# A minibinder against a Streptomyces decarboxylase

The binder covered a mostly helical surface of 2-oxo-4-hydroxy-4-carboxy-5-ureidoimidazoline decarboxylase from Streptomyces, where alanines and leucines lay among polar and charged side chains. The 63-residue starting design met this surface mainly through three strands. All structures and binding outcomes here were computed, and none was measured.

Target sequence: MPSTRIPEQGHAAPEGLERFNGKTETAARHLLARCLRNPRWAVRMAAHRPYPDLASLLAASDEAAYDLSPDELLHAVREECRLLRTDDLALAFLAADDPTAAPPAPGAGSGLWSEQQLRVVRSMPRAARTAVRAAWVAYEQKFGHGFVLSLEGVDPEDALNHLLSTVRDRLALAPEDERVLAAEELRQLARERLTRLIRSDRAGDFDPGCAEFPPFAPPLGLPV

Starting binder: MENYKKVELIFIEYKGELYILMILIDEDGDTSLEVVYFDNLDEVDEELKERVLEEYERRKANQ

Predicted complex (target, then binder):
Amino acid sequence: MPSTRIPEQGHAAPEGLERFNGKTETAARHLLARCLRNPRWAVRMAAHRPYPDLASLLAASDEAAYDLSPDELLHAVREECRLLRTDDLALAFLAADDPTAAPPAPGAGSGLWSEQQLRVVRSMPRAARTAVRAAWVAYEQKFGHGFVLSLEGVDPEDALNHLLSTVRDRLALAPEDERVLAAEELRQLARERLTRLIRSDRAGDFDPGCAEFPPFAPPLGLPV
Amino acid sequence: MENYKKVELIFIEYKGELYILMILIDEDGDTSLEVVYFDNLDEVDEELKERVLEEYERRKANQ
């Protein structure tokens, strides 16, 4: 097997992690809110700084997320899905259905999905995008919250089939079983976002993973 | 259709394959989703197959 991949450092990138560890409590919580939309998780994560490496950061993320109640996790799922409705993917779906619609505002949205995953879905033909939107609407109508799925490790050429088959399989679940899977997806997304946060180069205020999407819009404030 | 309150069909041509997303809502309001290749329509019940073929012909007529 060719091993031409230049490994990342054998531990977390020191500069990204040091920058995160050195942020003020308020600045750290702001960044953490972009990784998981729950203030108690963000407070606990910020309070346990400094983290010695990425593995410790990710372990703390999982532990803090497991401490959240089912209601807190459900609210976090709903916040992620609210932000998806305002991100580039949701706005692109609307624009694709009405050619006279205003284009999406620059900087709108937040990263339920990575930039790569959003790029893959946005590059799909209109029929495929329509199918994803219809499946997502059906899911939300059944469970009262939107569909959360990490596409980490999924080949972009398989993404449509993976999305549709996952929606199909979850639609067959009882609501309590579906909530367990949704919570697992949120934890996975948080890990992905935290990894991007600390592996960013020094070029910006924020890591390329989250910085490649606009900052979170304020929550819509809609009741649950 | 006798078992379904709503059937929504979405035709997907992707990577050289034609398949159909079916969003099915039964009389109890339960939602399910099926994906079938157009060439495999024999795998769905006859009334869903007839609905797919009717919609397929309607879409071809409107192209």

Each trial altered the current lead, meaning the best design up to that point, and was compared with it.

## Trial 1: T31Y

As far as binding the target goes, T31Y was predicted to be strongly detrimental. Binder T31, on the third strand, had rested against target K142 and shared a backbone hydrogen bond with it. With tyrosine there, the binder found no reliable placement, perhaps because the ring was too bulky for the site. The starting design remained the lead.

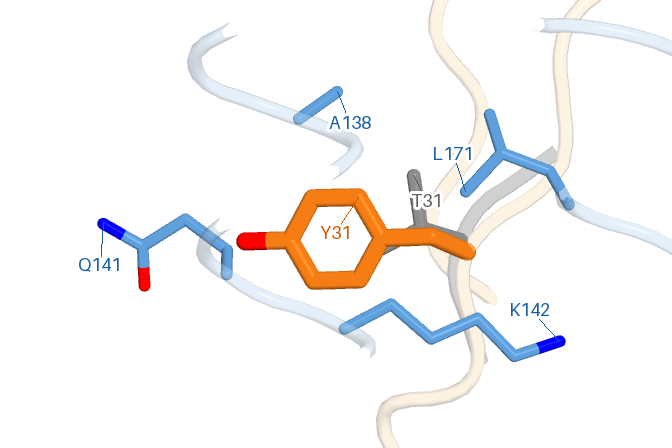
T31Y near target A138, Q141, K142 and L171, with the old side chain gray, the new one orange and target residues blue. Each close-up shows one of several predicted models, with close polar atoms joined by dashes; a bond that most other predictions lack is treated as absent in the text.

## Trial 2: K15E and E34P

The variant with K15E and E34P showed a large loss in predicted affinity and was dropped. Binder K15, in a loop, had lain against target E157 and hydrogen-bonded to its backbone, while E34, on the third strand, only grazed target R168. No dependable complex emerged. Glutamate could have repelled E157 and proline could have distorted the strand, but the trial did not separate these effects.

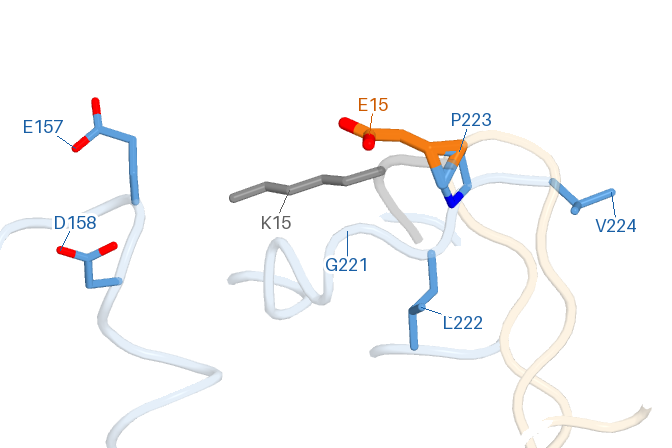
K15E with target residues including E157 and D158.

## Trial 3: V35P

Applied to this binder, V35P was predicted to be very harmful to binding. The third-strand valine had packed against target L164, whereas the proline variant had no convincing bound position. Proline lacks the amide hydrogen used in strand pairing, so it may have disturbed the sheet. It was not kept.

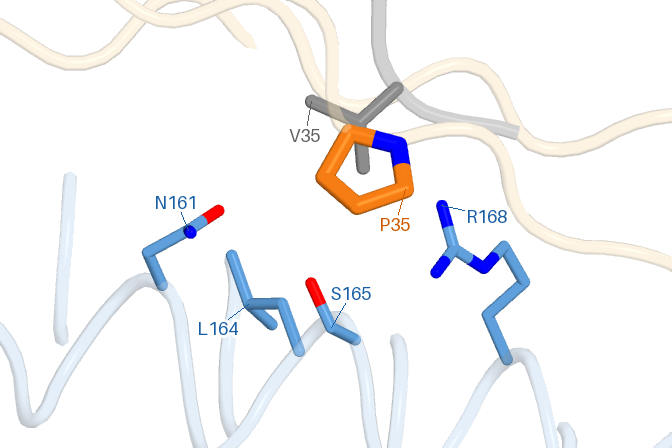
V35P beside target N161, L164, S165 and R168.

## Trial 4: T31I

Scored against the target, T31I gave a gain in predicted affinity. Isoleucine kept the packing on target K142 and added Q141, although the backbone hydrogen bond was not seen in this model. Branched like threonine but nonpolar, it plausibly suited the carbon portions of these long side chains without tyrosine's bulk. This variant became the current lead.

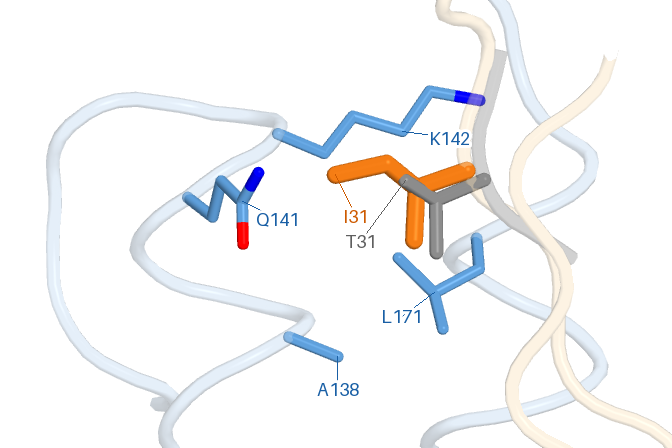
T31I beside target A138, Q141, K142 and L171.

## Trial 5: V35Y

With V35Y included, the binder was expected to fall far short of the current lead. In the lead, V35 only brushed target L164 and R168. Tyrosine offered more surface, yet the variant could not be placed on the target with confidence, leaving no contacts to explain the result. The lead was unchanged.

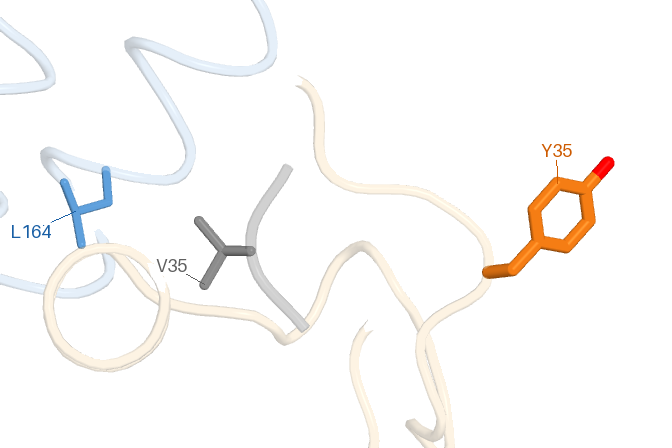
V35Y near target L164, with the variant overlaid on the earlier design's pose.

## Trial 6: Y37N

In terms of predicted binding, Y37N made the binder far inferior to the current lead. Y37, on the third strand, had only a marginal contact with target N161, but the asparagine variant had no trustworthy binding mode. So slight a contact did not account for the loss, and the ring may instead have supported the binder's own structure. Y37 stayed.

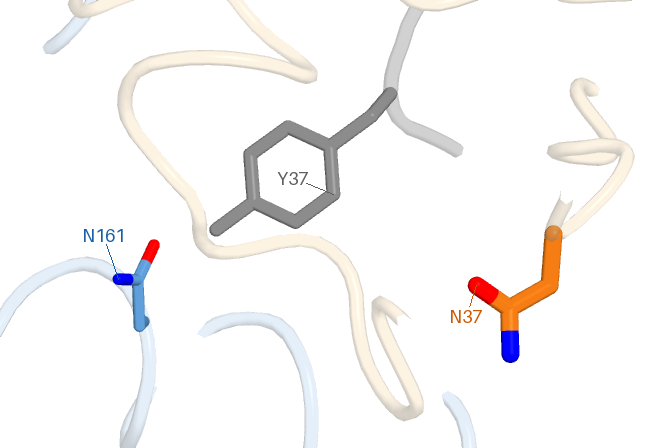
Y37N near target N161, with the variant superimposed on the earlier design's pose.

## Trial 7: Y14W and V35Y

Together, Y14W and V35Y were predicted to be beneficial for binding. On the first strand, W14 kept tyrosine's packing against target M124, P125 and L160 and also reached E157. Where V35 had made only glancing contacts, Y35 packed against target N161 and L164, hydrogen-bonded to N161 and formed a backbone hydrogen bond with R168. Elsewhere, binder Y19 gained packing on target N161 and binder L33 on V167, while binder I23 lost its packing on A138.

V35Y alone had scored far worse on the same lead, so its value depended on W14. The larger indole may have settled the binder in a position that accommodated Y35, though Y14W was never tested alone. Both substitutions were carried forward.

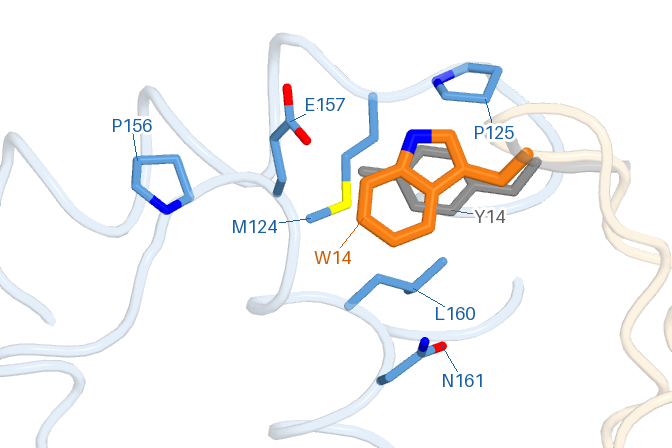
Y14W among target residues including M124, P125, E157 and L160.

## Trial 8: W14S

W14S brought a loss in predicted affinity. Tryptophan had spanned target M124, P125, E157 and L160, whereas serine made no persistent contact. A small polar side chain apparently could not cover this largely nonpolar patch, so W14 was retained.

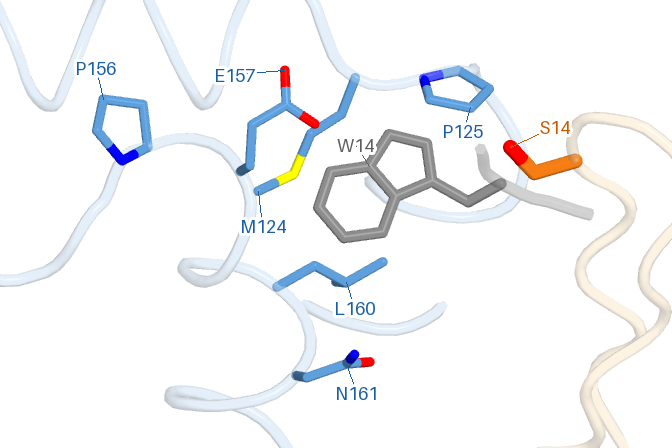
W14S among target residues including M124, P125, E157 and L160.

## Trial 9: I31E

Applied to the current lead, I31E was predicted to be neutral for binding. Glutamate packed against target A138 in place of isoleucine's contacts with Q141 and K142, and binder D30 lost its salt bridge to K142. New packing of binder I12 on target A127 and binder W14 on V120 may have compensated. The nearby lysine did not make an acid advantageous here, and the lead kept I31.

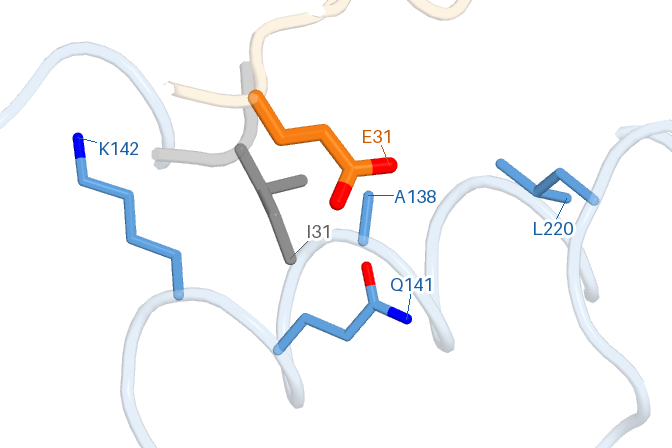
I31E near target A138, Q141 and K142.

## Trial 10: L33A

L33A, scored against the target, produced a gain in predicted affinity. The third-strand leucine had touched target A135, V167, R168 and L171, and alanine kept only R168. However, three other binder residues gained packing: W14 on target V120, I23 on A138 and Y35 on S165. Removing bulk probably let the sheet settle more closely against the helices. This variant became the current lead.

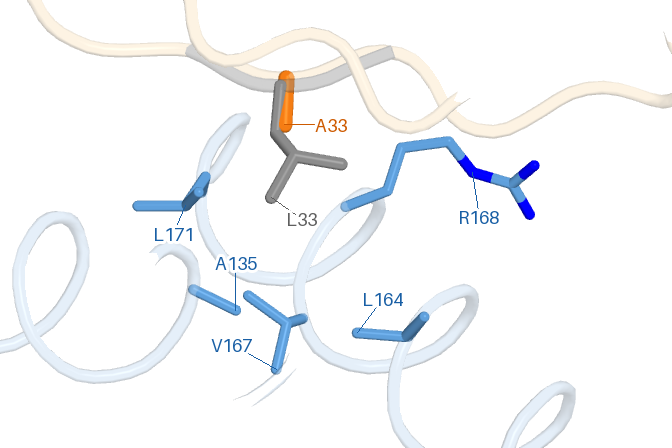
L33A facing target A135, L164, V167, R168 and L171.

## Trial 11: I12V and L21Q

Carrying I12V and L21Q, the binder was expected to underperform the current lead by a wide margin. I12, on the first strand, had covered target A127 and A131, and L21, on the second, had also rested on A131. The variant yielded no credible complex. Shortening one side chain and making the other polar probably weakened the nonpolar cover over these alanines, but neither change could be singled out. Both were discarded.

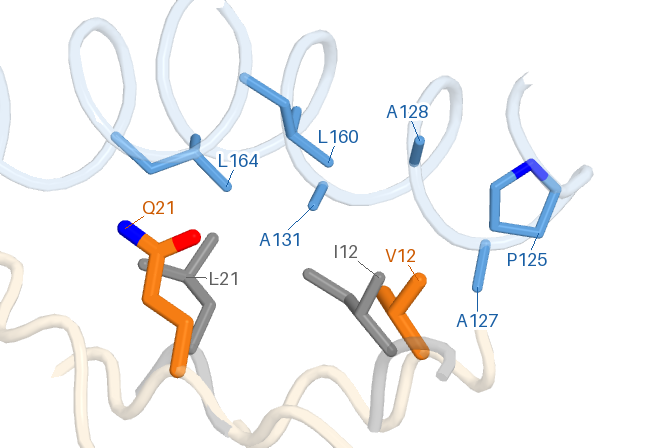
I12V and L21Q near target A127, A128 and A131, with the variant overlaid on the earlier design's pose.

## Trial 12: I31P and E34R

For predicted binding, I31P with E34R left the binder on par with the current lead. Proline packed against target A138 as well as Q141 and K142 but lacked isoleucine's backbone hydrogen bond with K142. Binder G29 gained one with Q141, possibly offsetting this. R34, like the glutamate before it, only skimmed target R168. Neither substitution was adopted.

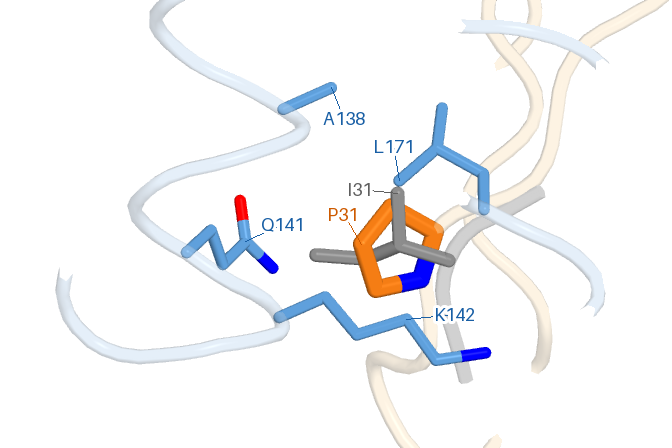
I31P beside target A138, Q141, K142 and L171.

## Trial 13: E13K and I23V

As far as target binding goes, E13K with I23V was computed to be neutral. Binder position 13, on the first strand, hardly met target P125 with either charge. On the second strand, I23 had packed against target A134 and A138, which the shorter valine only just reached. The pair tolerated this looser contact, but the lead was unchanged.

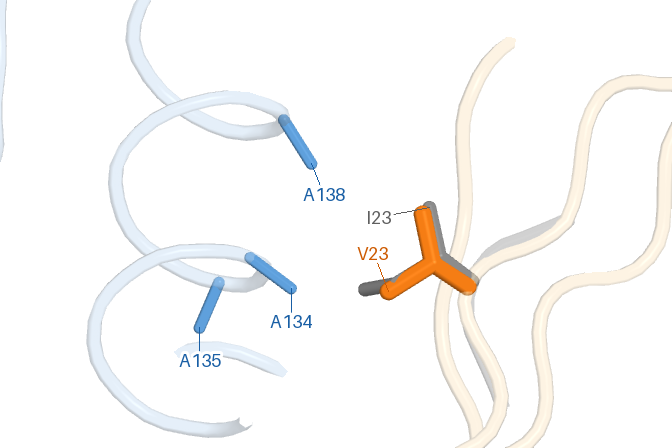
I23V facing target A134, A135 and A138.

## Trial 14: E13Y

The E13Y variant roughly matched the current lead in predicted affinity. Tyrosine, like glutamate, made only fleeting contact with target P125, suggesting that this side chain lay largely outside the interface. E13 stayed.

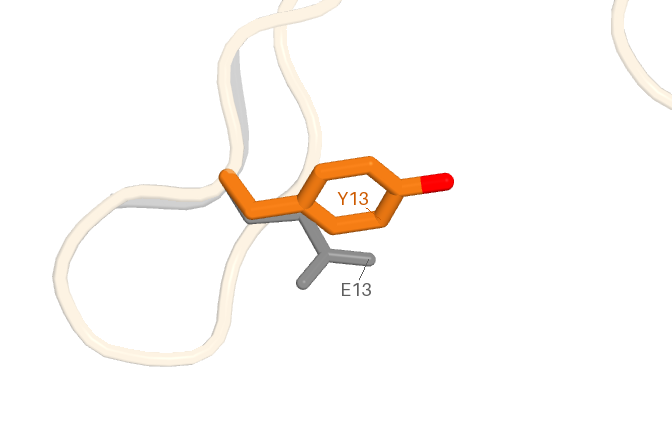
E13Y, with no target residue close enough to be drawn.

## Trial 15: E34V

Applied to this binder, E34V was predicted to leave binding about the same. Valine generally suits strands, but it merely grazed target R168, as glutamate had. The substitution offered the target little new and was not kept.

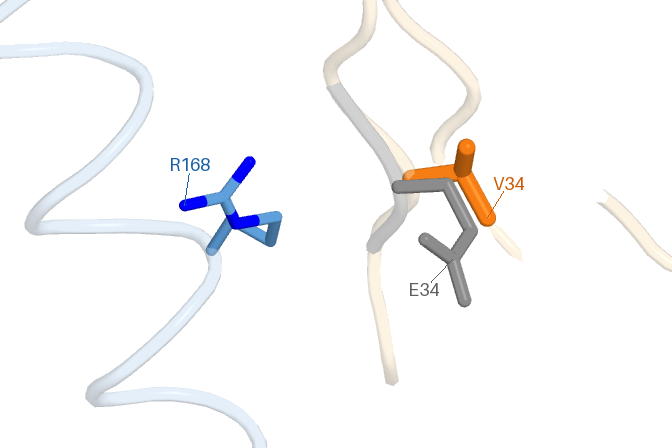
E34V near target R168.

## Trial 16: K15R and A33I

Scored against the target, K15R with A33I gave a loss in predicted affinity. Arginine preserved the packing and salt bridge that lysine made with target E157 in the lead. Isoleucine added target A135 and L171 to alanine's contact with R168, but the packing of binder W14 on V120, I23 on A138 and Y35 on S165 disappeared. These were the very contacts gained with L33A, which pointed to bulk at position 33, although K15R could not be excluded. Both were dropped.

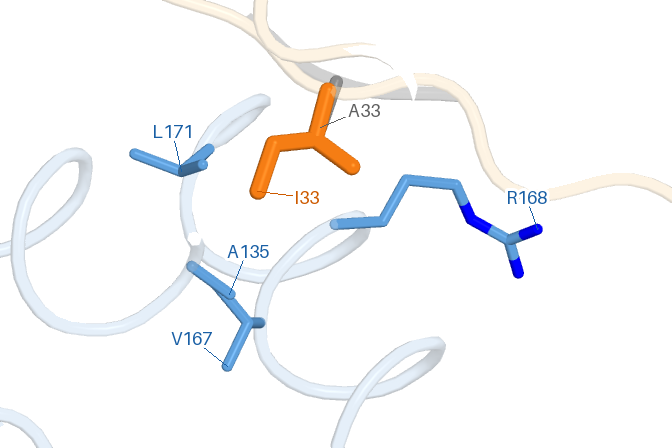
A33I facing target A135, V167, R168 and L171.

## Trial 17: I10V

With I10V included, the binder was expected to track the current lead closely. Both side chains packed from the first strand against target T130 and A131, so isoleucine's extra carbon seemed dispensable. The lead kept I10.

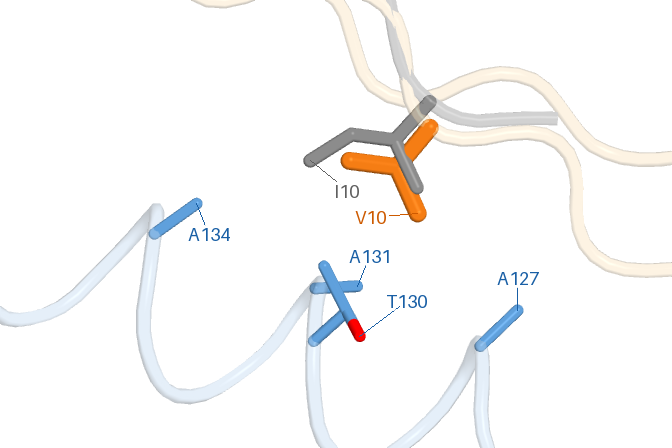
I10V beside target A127, T130, A131 and A134.

## The final design

The best design was the lead from trial 10, carrying Y14W, T31I, L33A and V35Y. Its predicted binding was far better than that of the starting design, and its interface was modelled with confidence.

Final binder: MENYKKVELIFIEWKGELYILMILIDEDGDISAEYVYFDNLDEVDEELKERVLEEYERRKANQ

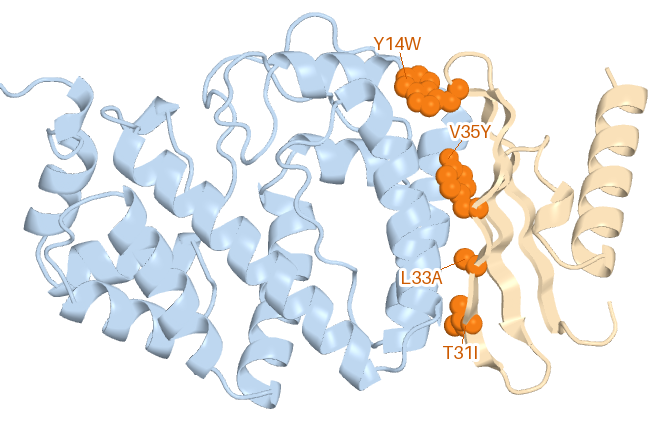
The whole final complex, with the target pale blue, the binder pale orange and side chains that differ from the start as orange spheres.

## What this target wants from a binder

The predictions favored a large aromatic at binder position 14, covering target V120, M124, P125 and L160, and aliphatic side chains at 10, 12, 21 and 23 over the alanine-rich helix around target A131. Valine was tolerated at 10 and, alongside E13K, at 23. Binder Y19 and Y35 both hydrogen-bonded to target N161, with Y35 also covering L164, but Y35 was favorable only in the company of W14. The best model also held salt bridges from binder K15 to target E157 and from binder D30 to target K142.

Size mattered on the third strand. The predictions preferred alanine at 33, apparently because it let other residues reach the target. At 31, isoleucine improved on threonine, and glutamate or proline (the latter tested with E34R) did about as well as isoleucine. Positions 13 and 34 contributed little direct contact and accepted several side chains.

The predictions argued against serine at 14, tyrosine at 31, proline at 35 and asparagine at 37, and probably against bulky residues at 33. They also disfavored K15E with E34P and I12V with L21Q, pairs whose members were never tested separately.